# Fitting a minibinder to an Aeromonas GGDEF domain

How does a small helical protein grip a surface where oily side chains lie among charged ones? It must cover the hydrophobic patches while leaving the charges with suitable partners or access to water. The site here, mostly helical with adjoining loops, belongs to a GGDEF domain-containing protein from Aeromonas. Every structure and binding outcome below comes from computation, not from measurement.

Target sequence: MTGLVKHGSIKYAALIEFDRMRRSGEHFFIAMIDLNHFKSVNDSYGHAIGDVVIGTIATLLRKRLRRSDKAGRYGGEEFMVVLPKCSAMDAKLLIESILGSFRDIHFSAGQQSFSCTFSTGIACSSTGYADADMMMNASDQRLYKAKRSGRNRVCVNIEGE

Starting 80-residue minibinder: SDDEENERNIRLIRFTARGFRKSQRDAIKLLRRLREALKGASGGKVDKEEVKDLIEDLAFNVEYMRADVSVMLRLLRKIQ

Computed backbone of the complex, before any changes:
């Protein structure tokens, strides 16, 4: 049990926040997070250990996010975070702080110890997406860029960067 | 600039400390639950799976706090 919102609920939270942004003009962020090499964790240590890894990232999200923030499991190894009312710098730094703690966690599998990282793509509503689905796709494209750039990082599409 | 980098690292420390504080509160709750589970065992009956789960959850929170301290110390070294 991750203690995060359910799959459908996190997509719905993104839709609600997009509609709120349209009415208020106050921009928000979507972060798409993907665990690196998660198949290898399951293959090497079994699904029970993989579930511990999933539970750990969910716990770190819950411990770091504000009450107004929402996070949910988006896929088997993917999480989505909706960050209302923050700056681009704060959104990036918040996720980077979670990554920093996550990659320092020692997971135990019998007598073995291992660590994990994740990659993240962040999209800002100020870019001017037609709808929440396009904004979610943009966060996924930035996630793909983070993976291609070496993984274990947060990629934000800030013009000129 | 050194001031901008310092501000960034200070903010990262603050985010990390928030996570640490939550893990501290969770550990305190787990210790209370452990005490209650063991108190219920005074009649010679103990739910060993419940006690094991509580101790394992406590171990996770200790690891979370350890990682957070390690990160905060690393960030502090970057501040000029």
């Amino acid at each position: 049990m991750t203690g995060l919102v359910k799959h459908g609920s996190i997509k719905y939270a993104a839709l609600i926040e997009f509609d709120r942004m349209r009415r208020s003009g106050e921009h928000f962020f979507i972060a798409m997070i993907d665990l690196n090499h998660f198949k290898s964790v399951n293959d090497s240590y079994g699904h029970a250990i993989g579930d511990v890894v999933i539970g750990t990232i969910a716990t770190l999200l819950r411990k770091r996010l504000r009450r107004s923030d929402k996070a949910g499991r988006y896929g088997g190894e993917e999480f989505m975070v909706v960050l209302p009312k923050c700056s681009a710098m704060d959104a990036k730094l918040l996720i980077e702080s979670i990554l920093g703690s996550f990659r320092d966690i020692h997971f135990s599998a019998g007598q073995q110890s291992f660590s994990c990282t994740f990659s993240t793509g962040i999209a800002c509503s100020s870019t001017g997406y037609a709808d929440a689905d396009m904004m979610m796709n943009a966060s996924d494209q930035r996630l793909y860029k983070a993976k291609r750039s070496g993984r274990n990082r947060v990629c934000v599409n800030i013009e000129g960067e | 600039s050194d001031d901008e980098e310092n501000e960034r690292n200070i903010r990262l420390i603050r985010f990390t400390a928030r996570g640490f504080r939550k893990s501290q509160r969770d550990a305190i709750k787990l210790l209370r639950r452990l005490r209650e589970a063991l108190k219920g065992a005074s009649g010679g009956k103990v739910d060993k799976e419940e006690v094991k789960d509580l101790i394992e959850d406590l171990a996770f929170n200790v690891e979370y706090m350890r990682a957070d301290v390690s990160v905060m110390l690393r960030l502090l070294r970057k501040i000029q």

At the start, the binder's first helix lays L12 and F15 against the target's L93 and its neighbors. Its second helix sets Y64 against the target's T59, K63 and I105, and offers D68 to the target's R64 and R74 to the target's D104. Each variant is built on the running best and compared with it.

## 1. N6D

Had N6D been made in the starting design, would the binder be predicted to hold the target more firmly? Yes, more firmly, and this variant becomes the running best.

Position 6, in the first helix, has no steady target contact with either side chain. Elsewhere, the binder's V71 gains contact with the target's G100, while the binder's S23 loses its hydrogen bond to the target's K63. These shifts do not clearly explain the gain.

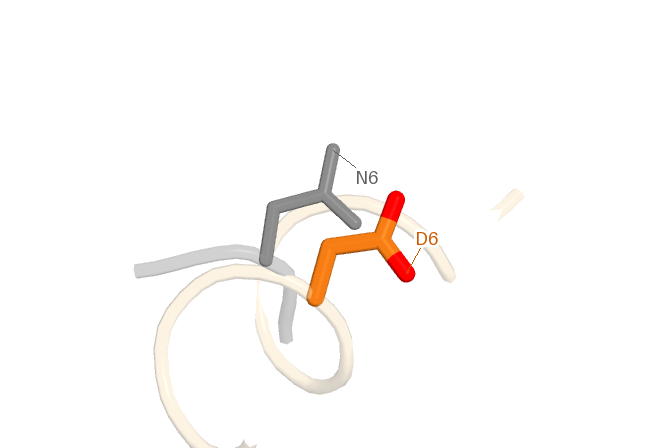
N6D has no target residue near enough to draw; close-ups show the old side chain in gray, the new in orange and target residues in blue. In every panel, a dashed line is a polar contact in that particular model; some don't hold up in repeat predictions, and the text doesn't count them.

## 2. F15Y + A67G

Will the target be bound less tightly in the model after F15Y + A67G? Yes, far less tightly, so neither replacement is kept.

The binder's F15 rests on the target's D90, L93 and L94, and its A67, in the second helix, on the target's D104 and I105. The variant cannot be placed on the target with confidence, so its contacts are unknown. Tyrosine might push a hydroxyl into an oily patch, and glycine might loosen the helix, but the effects cannot be separated.

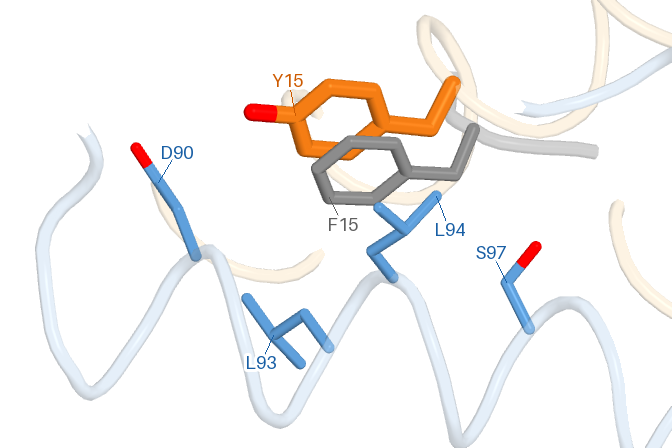
F15Y is shown with the target's D90, L93, L94 and S97.

## 3. E63A

If E63A were made, would predicted binding suffer? Yes, severely, and the running best stays.

The binder's E63, in the second helix, lies against the target's I105 and hydrogen-bonds to the backbone of its H106. With alanine, no trustworthy binding arrangement emerges. A methyl group may be too short to engage this loop, though this variant cannot tell whether the packing or the hydrogen bond matters.

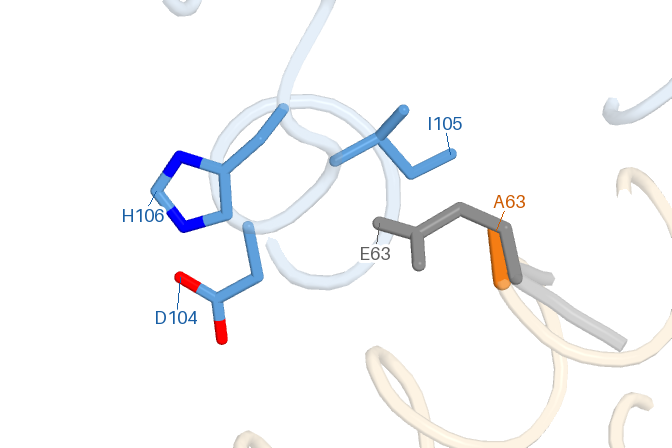
E63A is shown with the target's D104, I105 and H106.

## 4. F15I + S70K

How does computed binding shift, if at all, with F15I + S70K? It shifts downward, and the pair is dropped.

Isoleucine at 15 keeps the target's L93 and reaches S97, but leaves D90 and L94. In the second helix, lysine at 70 merely leans on the target's D104, where serine made a hydrogen bond. Opposite charges evidently do not guarantee a salt bridge. The binder's R18 also loses its bond to the target's R64 backbone. Either replacement could be responsible.

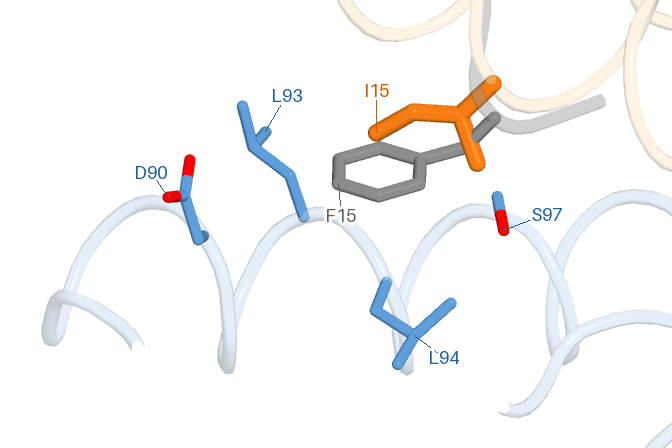
F15I is shown with the target's D90, L93, L94 and S97.

## 5. Y64F + V71H

Is Y64F + V71H a help, a hindrance or neither for predicted binding? A help, and both replacements join N6D in the running best.

Both lie in the second helix. Phenylalanine at 64 keeps tyrosine's contacts with the target's T59, L60, K63 and I105 and adds T56, so this largely nonpolar spot seems not to need the hydroxyl. Valine at 71 touches the target's G100 and D104. Histidine, larger and polar, covers S97, G100 and S101, bonds to the backbone of S101, and uses its own backbone to bond to D104.

The first helix adjusts too: the binder's G19, K22 and S23 gain hydrogen bonds to the target's R64, while R18 loses its own. The credit belongs to the pair.

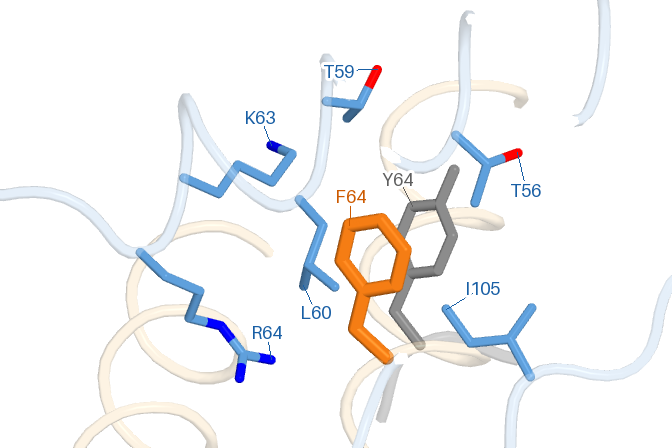
Y64F is shown with the target's T56, T59, L60, K63, R64 and I105.

## 6. F20H + D68F

Had F20H + D68F been introduced, would the modelled grip be firmer? No, it would be less firm, so both are discarded.

The binder's F20, in the first helix, only grazes the target's R64, and histidine there makes no steady contact. The binder's D68 forms a salt bridge with that arginine and a hydrogen bond with the target's S101. Phenylalanine touches both, plus L60 and K63, but can supply neither bond. The binder's G19, K22 and S23 also lose their bonds to R64. Removing the arginine's charged partner is the likelier cause, although it is not tested alone.

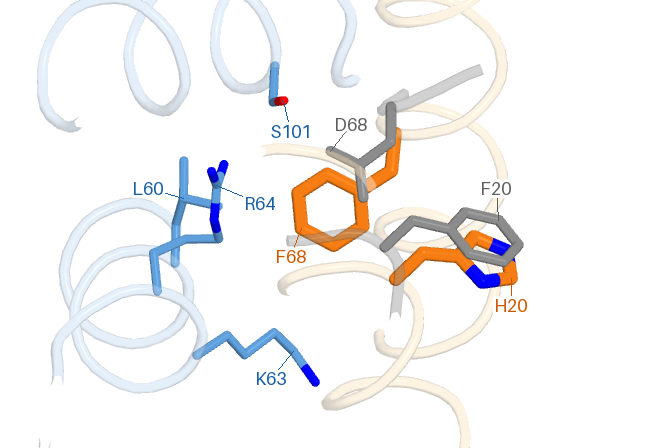
D68F + F20H is shown with the target's L60, K63, R64 and S101.

## 7. F15K + F20L

Will predicted binding be less tight after F15K + F20L? Yes, less tight, and the running best is unchanged.

Lysine at 15 still lies along the target's L93 and L94 but loses D90, despite their opposite charges. Leucine at 20 has no steady contact. The binder's G19 and K22 lose their bonds to the target's R64, and its D57 loses a salt bridge to the target's K63. A charge beside the leucines is a plausible cost, but F20L may contribute.

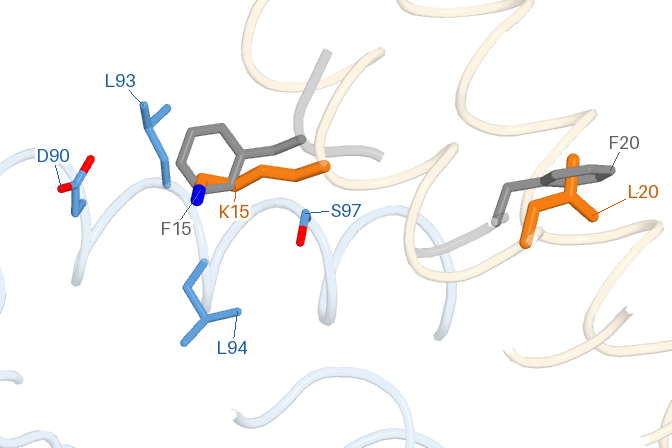
F15K + F20L is shown with the target's D90, L93, L94 and S97.

## 8. S23D

If S23D were made, would computed binding suffer? No, it would hold roughly steady, and serine stays.

In the first helix, aspartate trades serine's hydrogen bond to the target's R64 for salt bridges with both K63 and R64. However, the binder's D57 loses its bridge to K63, and the binder's K22 gives up the R64 backbone and moves near the like-charged K63. The gains and losses appear to cancel.

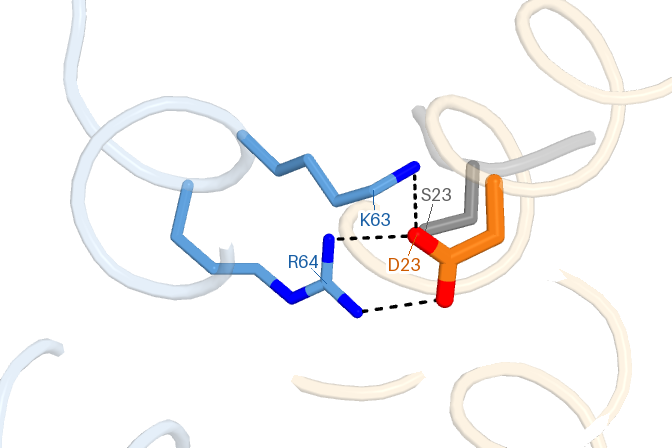
S23D is shown with the target's K63 and R64.

## 9. E63V

Which way, if any, does predicted binding move with E63V? It moves upward, and E63V is carried forward.

In the running best, the binder's E63 bonds to the backbone of the target's H106. Valine gives that up and sits against the target's I105. The gain comes even though the binder's R8 approaches the target's like-charged K92. Since alanine fares so poorly here, the position probably needs enough side chain to reach the loop, with nonpolar contact serving better than the hydrogen bond.

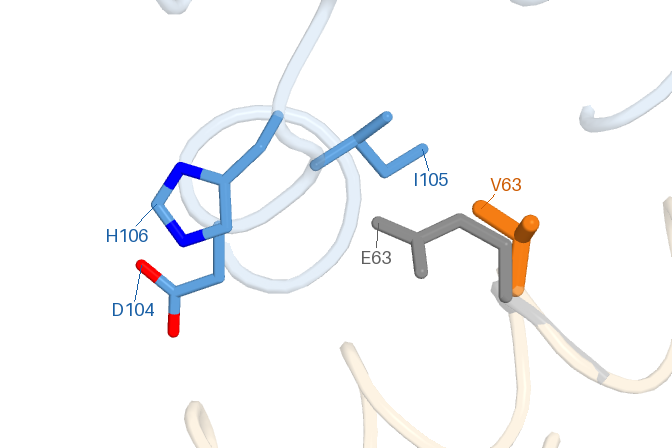
E63V is shown with the target's D104, I105 and H106.

## 10. F15L

What is the verdict on F15L for modelled binding: help, hindrance or neither? Neither, really, so phenylalanine remains.

Leucine keeps the target's L93 but loses D90 and L94. The binder's R8 also moves away from the target's K92, and its K22 stops leaning on the target's R64. An aromatic ring seems unnecessary at 15 when a nonpolar side chain covers L93.

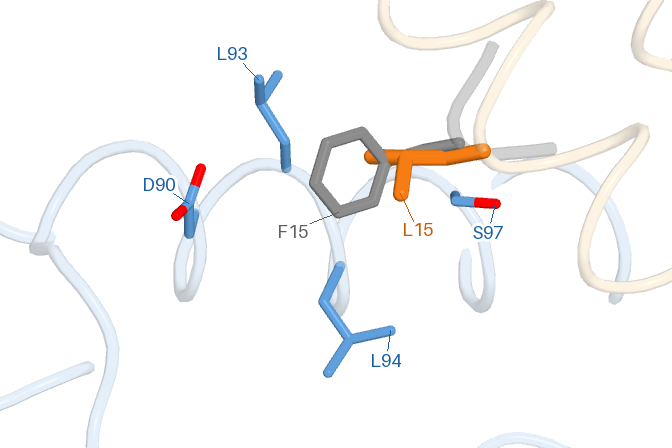
F15L is shown with the target's D90, L93, L94 and S97.

## 11. F64L

Had F64L been made, would the binder be expected to hold on more firmly? No, less firmly, and F64 is retained.

The binder's phenylalanine spans the target's T56, T59, L60, K63 and I105, whereas leucine reaches only L60. The binder's N61 also loses contact with the target's K63. Hydrophobicity alone seems insufficient here: the ring's breadth probably lets it bridge the target's helix and loop.

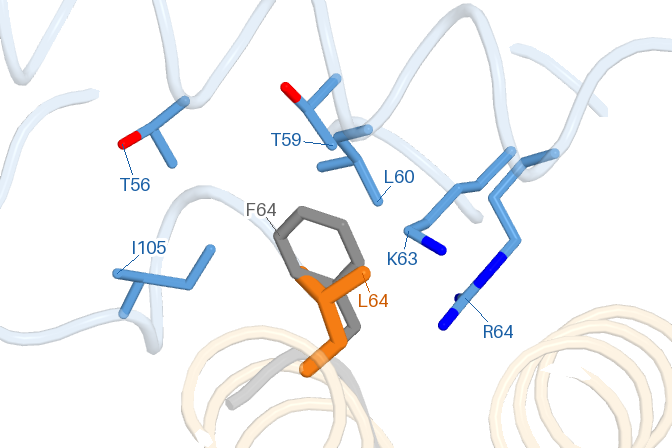
F64L is shown with the target's T56, T59, L60, K63, R64 and I105.

## 12. R11G + F64L

Will the target be held less tightly in the prediction after R11G + F64L? Yes, less tightly, and neither is adopted.

In the first helix, R11 lies on the target's L93, which glycine hardly reaches. Leucine at 64 again meets only the target's L60. Since F64L lowers predicted binding by itself, the cost of R11G, if any, remains unclear.

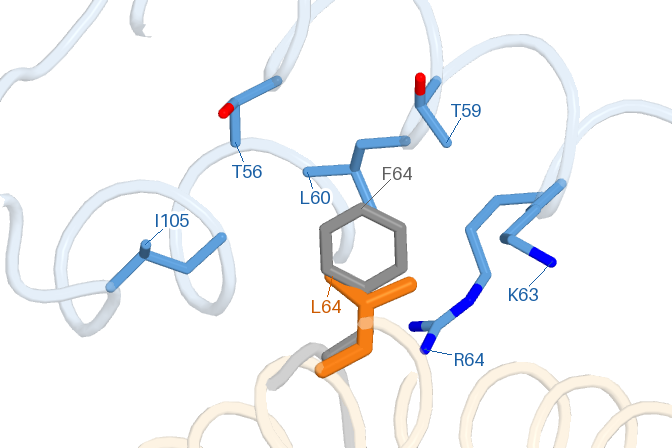
F64L is shown with the target's T56, T59, L60, K63, R64 and I105.

## 13. F15I + K22Q

If F15I + K22Q were made, would predicted binding suffer? No, it would stay about level, and the running best stands.

Isoleucine again touches the target's L93 and S97 while leaving D90 and L94. Glutamine at 22 loses lysine's packing and hydrogen bond at the target's R64 and only brushes K63. Both replacements seem tolerable, unless they offset each other. That casts suspicion on S70K in variant 4, although the underlying design has since changed.

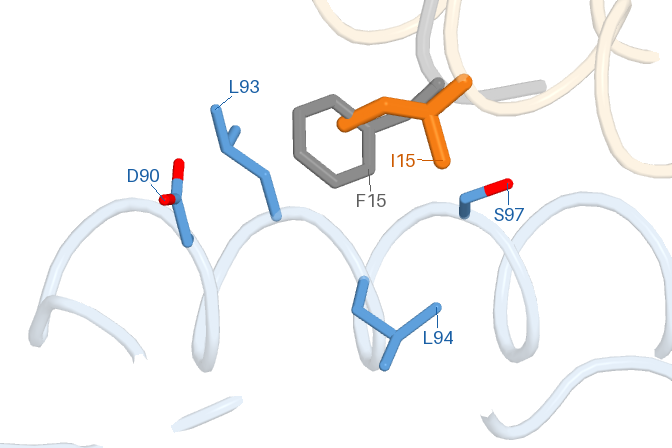
F15I is shown with the target's D90, L93, L94 and S97.

## 14. F20M

Does computed binding shift with F20M, and in which direction? It doesn't shift appreciably, so F20 is kept.

Methionine, like phenylalanine, only skims the target's R64. Position 20 lies at the margin of the interface, where exchanging large nonpolar side chains probably changes little.

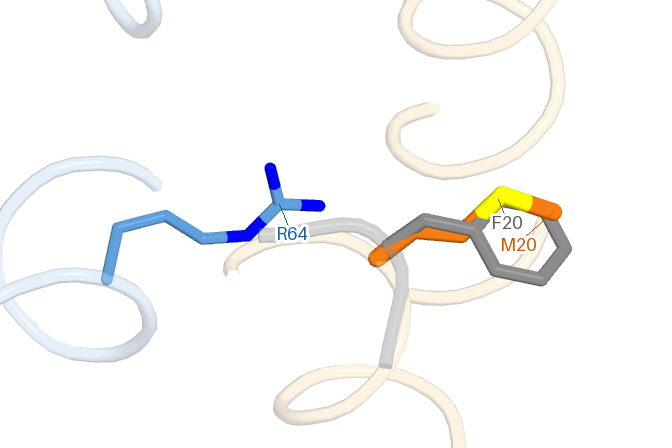
F20M is shown with the target's R64.

## 15. F60D + R74D

Does F60D + R74D help predicted binding, hinder it or do neither? It hinders it, and both replacements are left out.

Both sit in the second helix. The binder's F60 covers the target's T56 and T59, while aspartate keeps only T59. The binder's R74, though close to the target's positive R103, packs against it, bonds to the G100 backbone and forms a salt bridge with D104. Aspartate loses all this and puts a negative charge beside D104. The binder's H71 also slips off the target's S101. Lost packing and charge repulsion may both contribute.

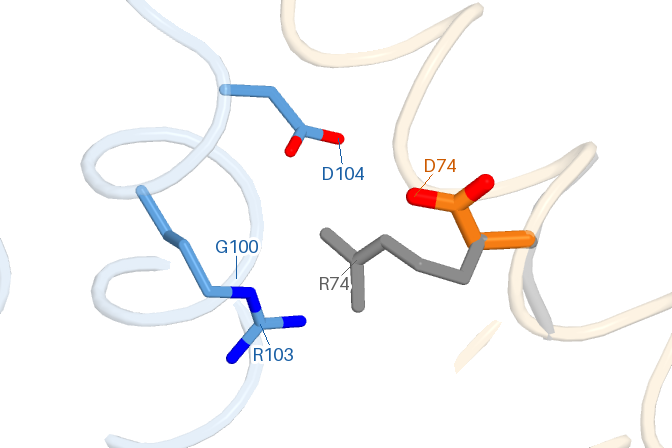
R74D is shown with the target's G100, R103 and D104.

## What this target wants from a binder

The overall best is variant 9, carrying N6D + E63V + Y64F + V71H. Its modelled interface is confident, and its predicted binding is far better than the starting design's.

Final sequence: SDDEEDERNIRLIRFTARGFRKSQRDAIKLLRRLREALKGASGGKVDKEEVKDLIEDLAFNVVFMRADVSHMLRLLRKIQ

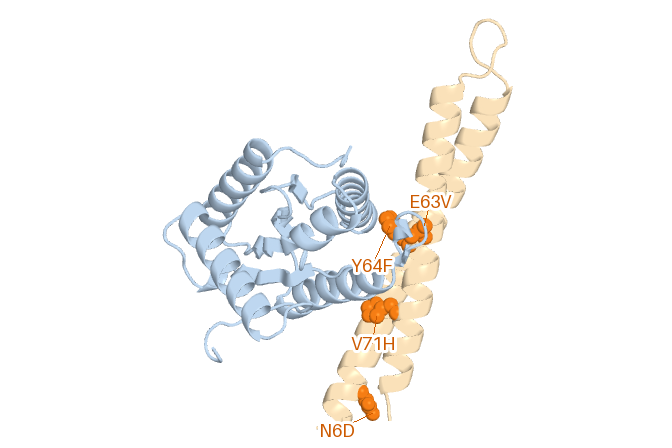
The final complex shows the target in pale blue, the binder in pale orange and the side chains that differ from the start as orange spheres.

The clearest preferences lie on the binder's second helix. The predictions favor a broad aromatic ring at 64, spanning the target's T56, T59, L60, K63 and I105, and valine at 63 against the target's I105. They disfavor shrinking these to leucine and alanine, respectively.

Paired replacements give less certain support to a ring at 60, an acid at 68 for the target's R64, and histidine at 71 over the target's S101. They likewise suggest keeping A67, and keeping S70 and R74 as partners for the target's D104. Stripping these polar partners or setting like charges together looks unfavorable.

On the first helix, the predictions favor nonpolar cover for the target's L93, with phenylalanine, leucine or probably isoleucine at 15. Tyrosine and lysine there appear only in poorer pairs. Positions 20, 22 and 23 allow some variation, and added salt bridges bring no predicted gain when they displace existing ones. Aspartate at 6 is favored for reasons the contacts leave unexplained.